Q: What surface of the target does the binder cover?

A: It covers one face of a helix, a nearby loop and a strand edge on a pyridoxamine 5'-phosphate oxidase family protein from Mailhella. All structures and changes in binding here are computed, not measured.

Q: The target sequence is: MRRKDRECNAPAFFTGLLEQAEVLTLAFQTEEAPYVVPVNFVLLEGALYFHCAKEGRKLDCLKRSPGIGFSVHEVLAIDREKATTLYKSLCGTGKAACVVDMEEKSRALAALAEKYRSRCTLPIPPKVLESTEVVKISILSLSGKSNPPQADAQA

The starting minibinder, 65 residues long, is: GYPMSDIKLFFLFIDGKVLILYAKVGGEQIAYVFVRKRENETFDAWYNRAKNELMKVMRSRGLIQ

This is the structural model for those sequences.
């Protein structure tokens, strides 16, 4: 039985956590066990974006199936007295596809560079656009959980 | 309230049916709306409807000038 008191499906929880989190954990479908890998990502124009090399297991998985699971979390504290962890998390499902529109690809790479404070030439050079794949995740479902600090009433 | 030039708008789509539109000032989210897509509504109409609702919310709360 899931703990219903930790469910958090408020829109501000989703947008807050997706903007704040630095690591998106992806779950790709395979013929055997799911392929699970963390990536840097950005929420941009309603969707999630990450980049990867043009050849590799992530793209191989997507060629077989666009369905993807994902999760983000943030550990706020570990309360050892109560044997519990204070956290925010969400899980989601989506469809992933490589971005083919070069303007969209450029905006996503720029947004990723800004989020992670990466050095980035603007506008994005054609050589970089050709050597990097950008993957867009269109979100199908989200569910959140939180075990927040006891912020009030603890005098 | 904040001048409009300080407010940036952002959004999140879920299942092509839900739009969460939110406003930020200085990196902080100050308001949001949750708007379901109507049947046969274009994305532009849906977004504009959500934007109008968000503006109403912010004005009613004194968040904009």
């Amino acid at each position: 039985m899931r703990r219903k008191d930790r469910e958090c499906n408020a829109p501000a929880f989703f947008t807050g956590l997706l903007e704040q989190a630095e690591v998106l954990t992806l779950a790709f479908q395979t013929e055997e066990a799911p392929y699970v890998v963390p990536v840097n990502f950005v929420l941009l124009e309603g969707a999630l974006y990450f980049h990867c090399a043009k050849e590799g297991r992530k793209l191989d998985c997507l060629k077989r199936s666009p369905g993807i699971g994902f999760s983000v979390h943030e550990v706020l504290a570990i309360d050892r007295e109560k044997a519990t962890t204070l956290y925010k998390s969400l899980c989601g499902t989506g469809k992933a596809a490589c971005v083919v529109d070069m303007e969209e690809k450029s905006r996503a790479l720029a947004a990723l560079a800004e989020k992670y404070r990466s050095r980035c030439t603007l506008p994005i050079p054609p050589k970089v656009l050709e050597s990097t794949e950008v993957v867009k995740i269109s979100i199908l479902s989200l569910s959140g959980k939180s075990n927040p600090p006891q912020a009030d009433a603890q005098a | 309230g904040y001048p409009m030039s300080d407010i940036k708008l952002f959004f999140l789509f879920i299942d092509g049916k839900v739009l969460i539109l939110y406003a930020k000032v200085g990196g902080e989210q100050i308001a949001y709306v949750f708007v379901r897509k109507r049947e046969n509504e274009t994305f532009d109409a849906w977004y504009n409807r959500a934007k109008n609702e968000l503006m109403k919310v912010m004005r009613s709360r004194g968040l904009i000038q």

How do they meet?

A: The binder's first strand and the loop after it make backbone hydrogen bonds to target Gly46 and Ile139. Its second and third strands lay side chains along the target helix, from Pro11 to Glu19. This design is the current lead until a mutant outranks it.

Q: So if I introduce Y22S into the binder, does binding go down?

A: Yes, predicted binding drops sharply. Tyr22, on the second strand, rests against target Thr15 and Glu19 and hydrogen-bonds to the latter. Serine is probably too short to do either job, though the mutant has no reliable pose to confirm that.

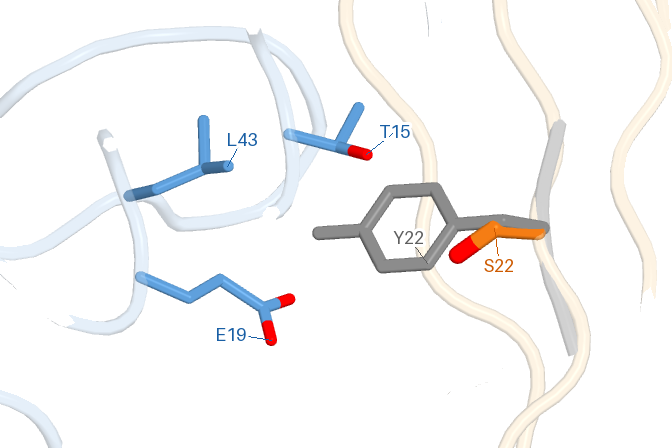
Y22S is laid onto the lead's pose, with the old side chain gray, the new one orange, and target Thr15, Glu19 and Leu43 blue. Only one of the repeated predictions is pictured each time, with dashes for its possible hydrogen bonds; a bond that most other predictions lack is treated as absent in the text.

Q: Does Q29I reduce how well the binder holds the target?

A: Yes, the modelled hold is reduced. Gln29, on the third strand, hydrogen-bonds to target Thr15. The mutant's placement is uncertain, but an isoleucine side chain cannot make that bond.

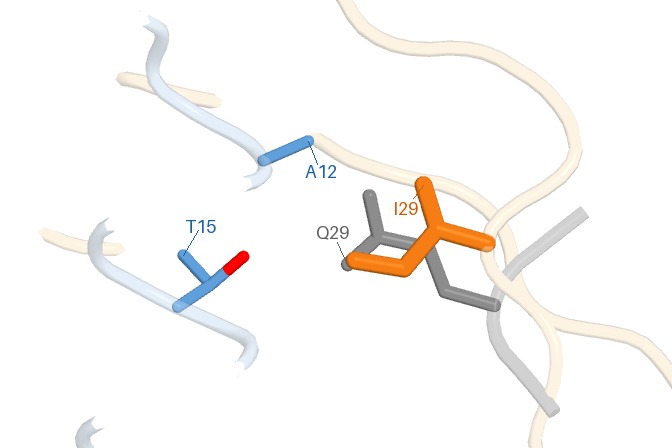
Q29I is shown beside target Ala12 and Thr15.

Q: Estimate whether Y32L improves, impairs or maintains binding.

A: It is predicted to impair it. Tyr32, also on the third strand, lies against target Pro11 and Ala12. Leucine may cover them less well than a broad ring does, although no dependable pose emerges.

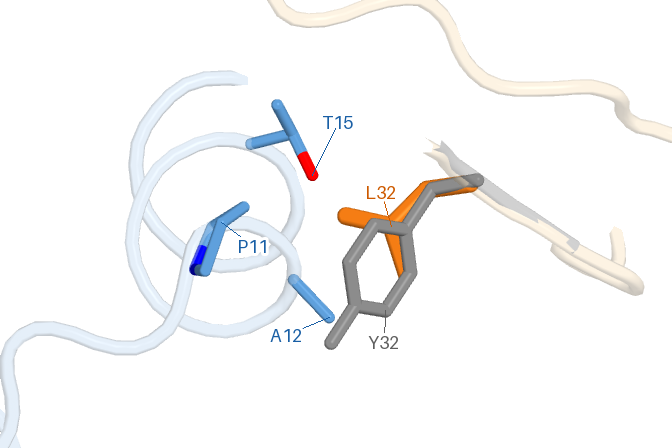
Y32L is overlaid on the lead's pose near target Pro11, Ala12 and Thr15.

Q: Predict the direction in which L12E shifts affinity.

A: Downward; expected affinity falls a long way. Leu12, on the first strand, nestles against target Thr15 and Leu18. The mutant cannot be placed reliably, but burying a charge in this largely nonpolar spot would plausibly be costly.

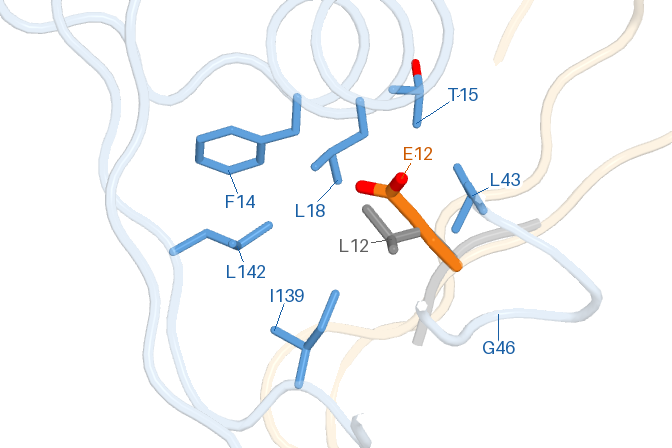
L12E is laid onto the lead's pose among target Phe14, Thr15, Leu18 and Leu43.

Q: Is binding gained or reduced with I20L?

A: Reduced, by prediction. Ile20, on the second strand, touches target Pro11. Leucine is just as large and greasy, so the different branching may matter, but the mutant's pose is too uncertain to tell.

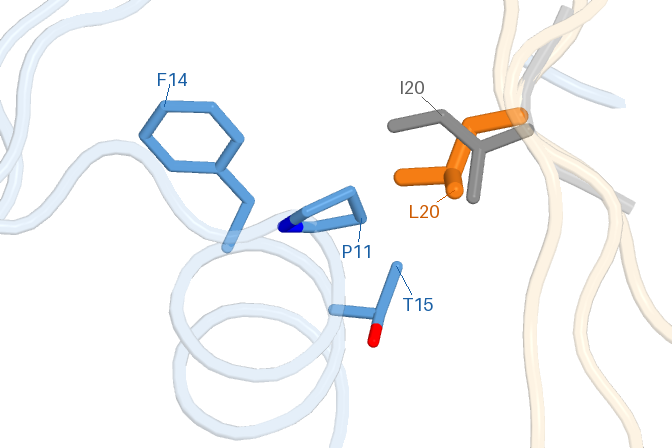
I20L appears with target Pro11, Phe14 and Thr15.

Q: If I introduce Y22F, does binding go down?

A: Yes, computed binding drops steeply. Phenylalanine keeps the ring but lacks the hydroxyl that bonds to target Glu19. There is no trustworthy pose, but together with the serine result this suggests that the position needs a hydroxyl held out at a ring's length.

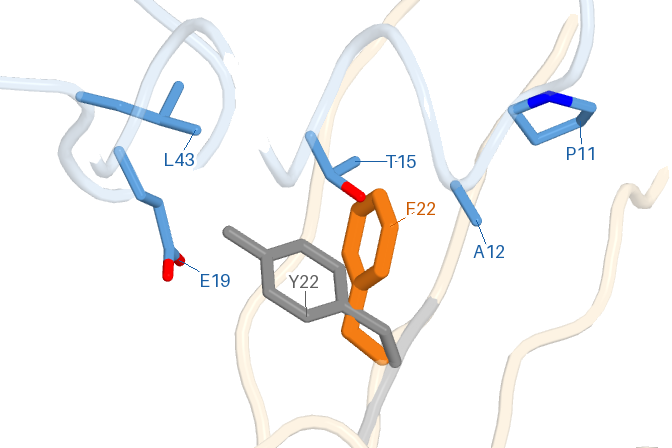
Y22F is overlaid on the lead's pose by target Thr15 and Glu19.

Q: Does D15L loosen the binder's hold?

A: Yes, the predicted hold is much weaker. Asp15, in the loop after the first strand, makes a backbone hydrogen bond to target Ile139 and touches Leu140. Leucine could make the same backbone bond, so aspartate may help by shaping the loop. The mutant's own contacts are unresolved.

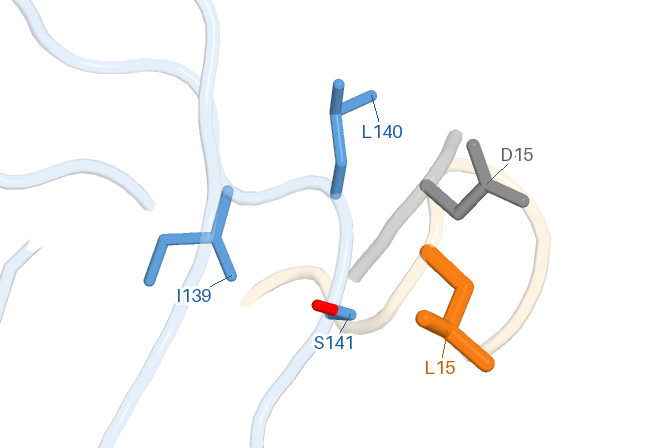
D15L is laid onto the lead's pose beside target Ile139, Leu140 and Ser141.

Q: Would you expect F34Q to improve, impair or maintain binding?

A: It is expected to improve it, and this mutant becomes the current lead. Phe34, on the third strand, contacts target Pro11, and glutamine does too, while binder Tyr32 gains a contact with target Ala155. A polar side chain may suit this spot if it is partly exposed to water.

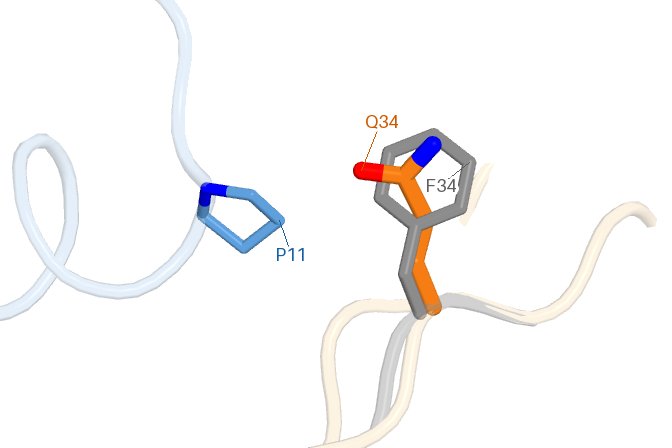
F34Q is shown with target Pro11.

Q: With Gln34 in place, which way does D15L shift affinity?

A: Downward; predicted affinity again falls heavily. No reliable pose shows whether the contacts with target Ile139 and Leu140 survive, and the new glutamine does not rescue the replacement.

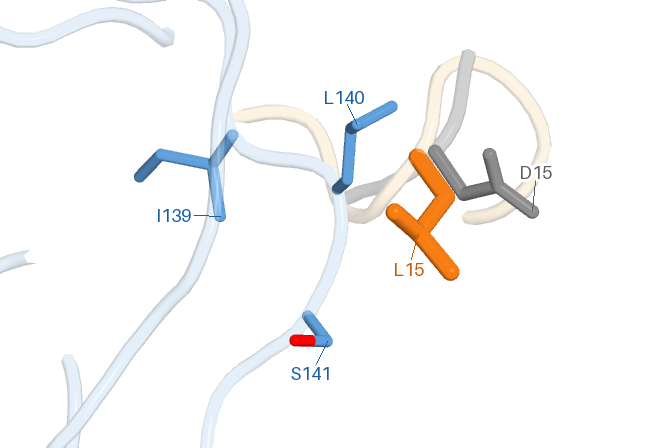
D15L is overlaid on the lead's pose near target Ile139, Leu140 and Ser141.

Q: Is binding gained or reduced with K24H?

A: Greatly reduced, in the prediction. Lys24, on the second strand, lies against target Glu19 and forms a salt bridge with it. Histidine is shorter and mostly neutral, so it probably forfeits the charge pairing, though its placement is unclear.

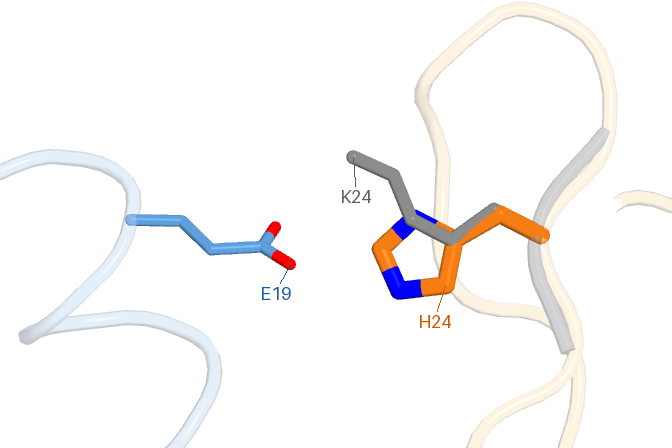
K24H is laid onto the lead's pose next to target Glu19.

Q: Does K24N weaken the hold on the target?

A: Yes, the computed hold weakens. Asparagine hydrogen-bonds to target Glu19, but lysine's salt bridge and packing are gone, and binder Tyr32 loses touch with target Ala155. A neutral hydrogen bond seems an incomplete substitute.

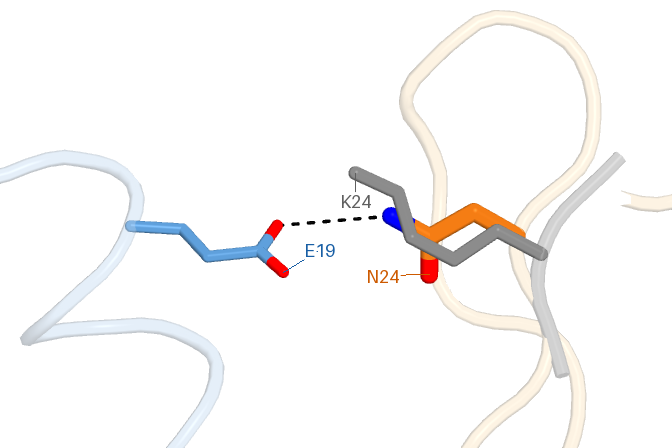
K24N is shown beside target Glu19.

Q: Estimate what F11Y does to binding.

A: It is predicted to improve it, so Tyr11 joins Gln34 in the current lead. Like phenylalanine, this first-strand tyrosine sits against target Glu45 and Gly46 and keeps the backbone bond to Gly46. Binder Tyr32 trades its contact with target Ala155 for a backbone hydrogen bond to Gln154. The added hydroxyl may suit the polar loop, but it shows no bond of its own here.

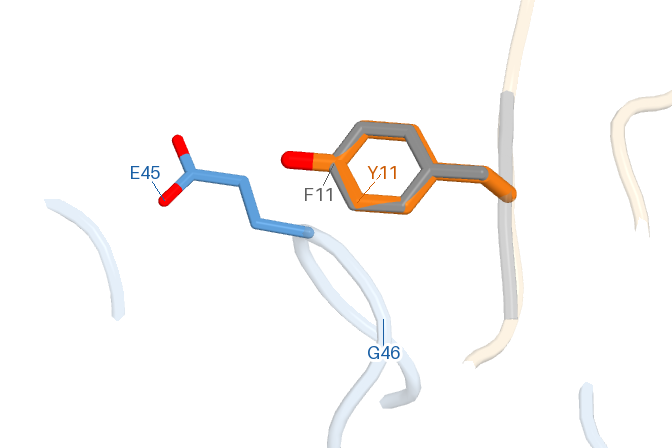
F11Y appears with target Glu45 and Gly46.

Q: Predict which way I14L moves affinity.

A: Downward; modelled affinity drops. In the current lead, first-strand Ile14 touches target Phe14 and Leu142, whereas leucine touches Ile139 and Leu142. Isoleucine's branching near the backbone favors strands and may also fit this hydrophobic patch better.

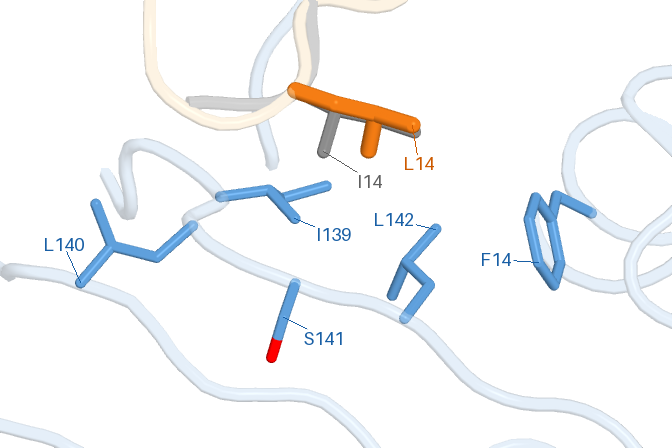
I14L is shown among target Phe14, Ile139 and Leu142.

Q: Is binding gained or reduced with Q29E?

A: Predicted binding is reduced. Glutamate keeps the hydrogen bond to target Thr15, but its packing moves from Thr15 to Ala12, and binder Tyr32 loses its contacts with target Gln154. A negative charge near target Glu19 may also be unfavorable.

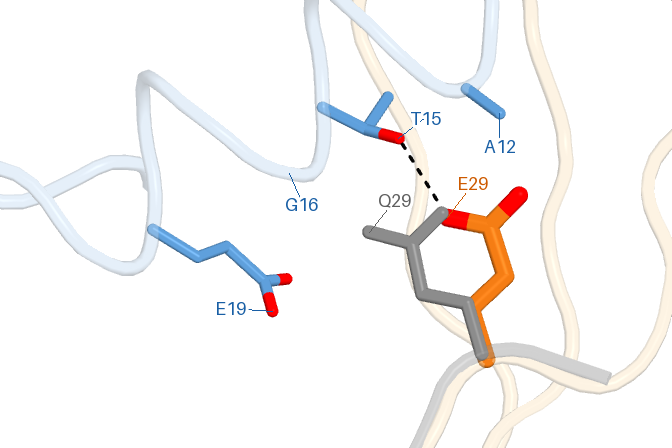
Q29E appears with target Ala12, Thr15, Gly16 and Glu19.

Q: So if I introduce F13L, does binding go down?

A: No, predicted binding goes up, and Leu13 is carried forward with Tyr11 and Gln34. This first-strand position keeps its backbone bond and packing with target Gly46. Binder Tyr11 now hydrogen-bonds to the backbone of target Glu45, and binder Ile14 reaches target Ile139. The smaller side chain may let the strand settle more snugly.

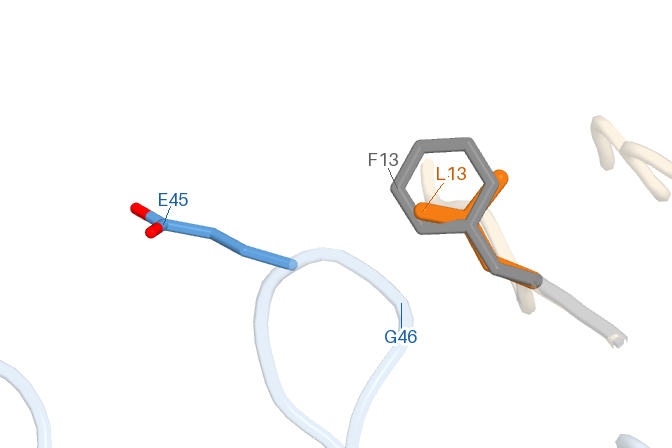
F13L is shown beside target Glu45 and Gly46.

Q: On this lead, does K24H reduce the binder's hold?

A: Yes, the modelled hold is far weaker. Histidine makes a hydrogen bond to target Glu19 in place of lysine's salt bridge and packing. As with asparagine, the loss points to a need for positive charge and reach.

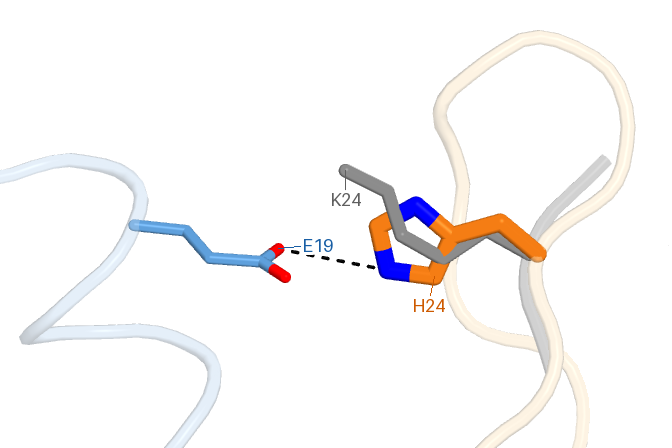
K24H appears next to target Glu19.

Q: Estimate whether Q34E improves, impairs or maintains binding.

A: It is expected to roughly maintain it, and the current lead keeps Gln34. Glutamate still touches target Pro11, though binder Gln29 loses a contact with target Ala12. The position seems to tolerate a negative charge.

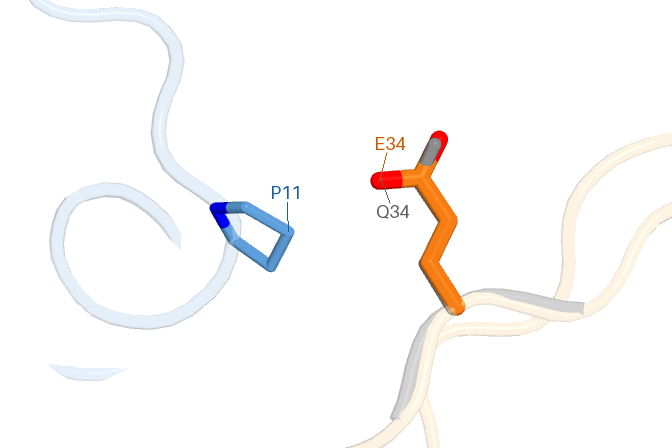
Q34E is shown with target Pro11.

Q: In which direction does L12Y shift affinity?

A: Downward; computed affinity falls sharply. Tyrosine gives up leucine's contact with target Leu18, touching Thr15, Leu43 and Gly46 and hydrogen-bonding to Thr15. Binder Leu13 loses its packing against Gly46, and binder Gln29 now touches Thr15 without bonding to it. The bulky ring probably crowds its neighbors.

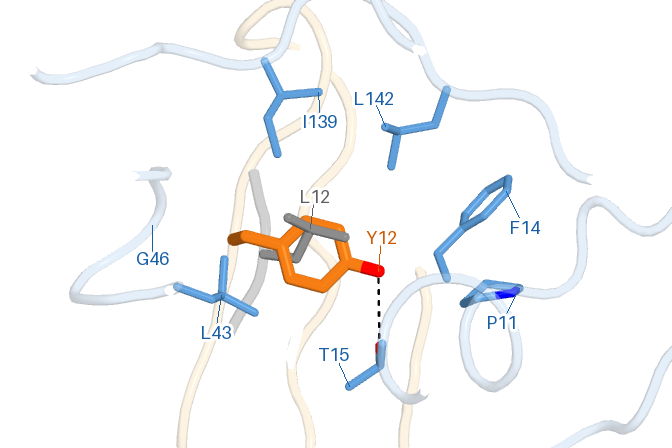
L12Y appears among target Thr15, Leu43 and Gly46.

Q: Which design ranks best overall?

A: The one carrying F11Y, F13L and F34Q. Its predicted binding is far better than the start's, and its interface is modelled with confidence. Its sequence is: GYPMSDIKLFYLLIDGKVLILYAKVGGEQIAYVQVRKRENETFDAWYNRAKNELMKVMRSRGLIQ

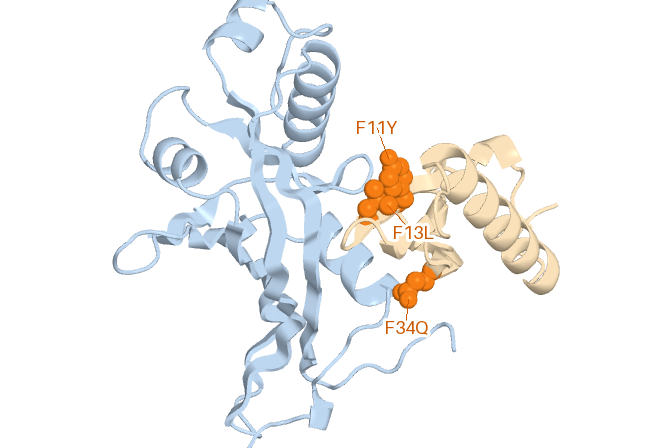
The whole final complex shows the target in pale blue and the binder in pale orange, with side chains that differ from the start as orange spheres.

Q: What does this target want from a binder?

A: The predictions favor a first strand and loop anchored by backbone bonds to target Gly46 and Ile139. Along that stretch of the binder they prefer Tyr11 and Leu13 beside the target loop, Leu12 against target Leu18, Ile14 against target Leu142, and aspartate over leucine at position 15.

Facing the helix, they favor binder Tyr22 and Lys24, which offer target Glu19 a hydroxyl and a positive charge, and a neutral Gln29 bonding to target Thr15. Around target Pro11 they prefer binder Ile20, the ring of Tyr32, and a polar glutamine or glutamate at position 34.

The largest predicted penalties come from putting a charge or a bulky ring at binder position 12, or from giving up Asp15, Tyr22 or Lys24. Even swapping isoleucine for leucine at position 14 or 20 is disfavored, which suggests that this surface selects for shape as well as hydrophobicity.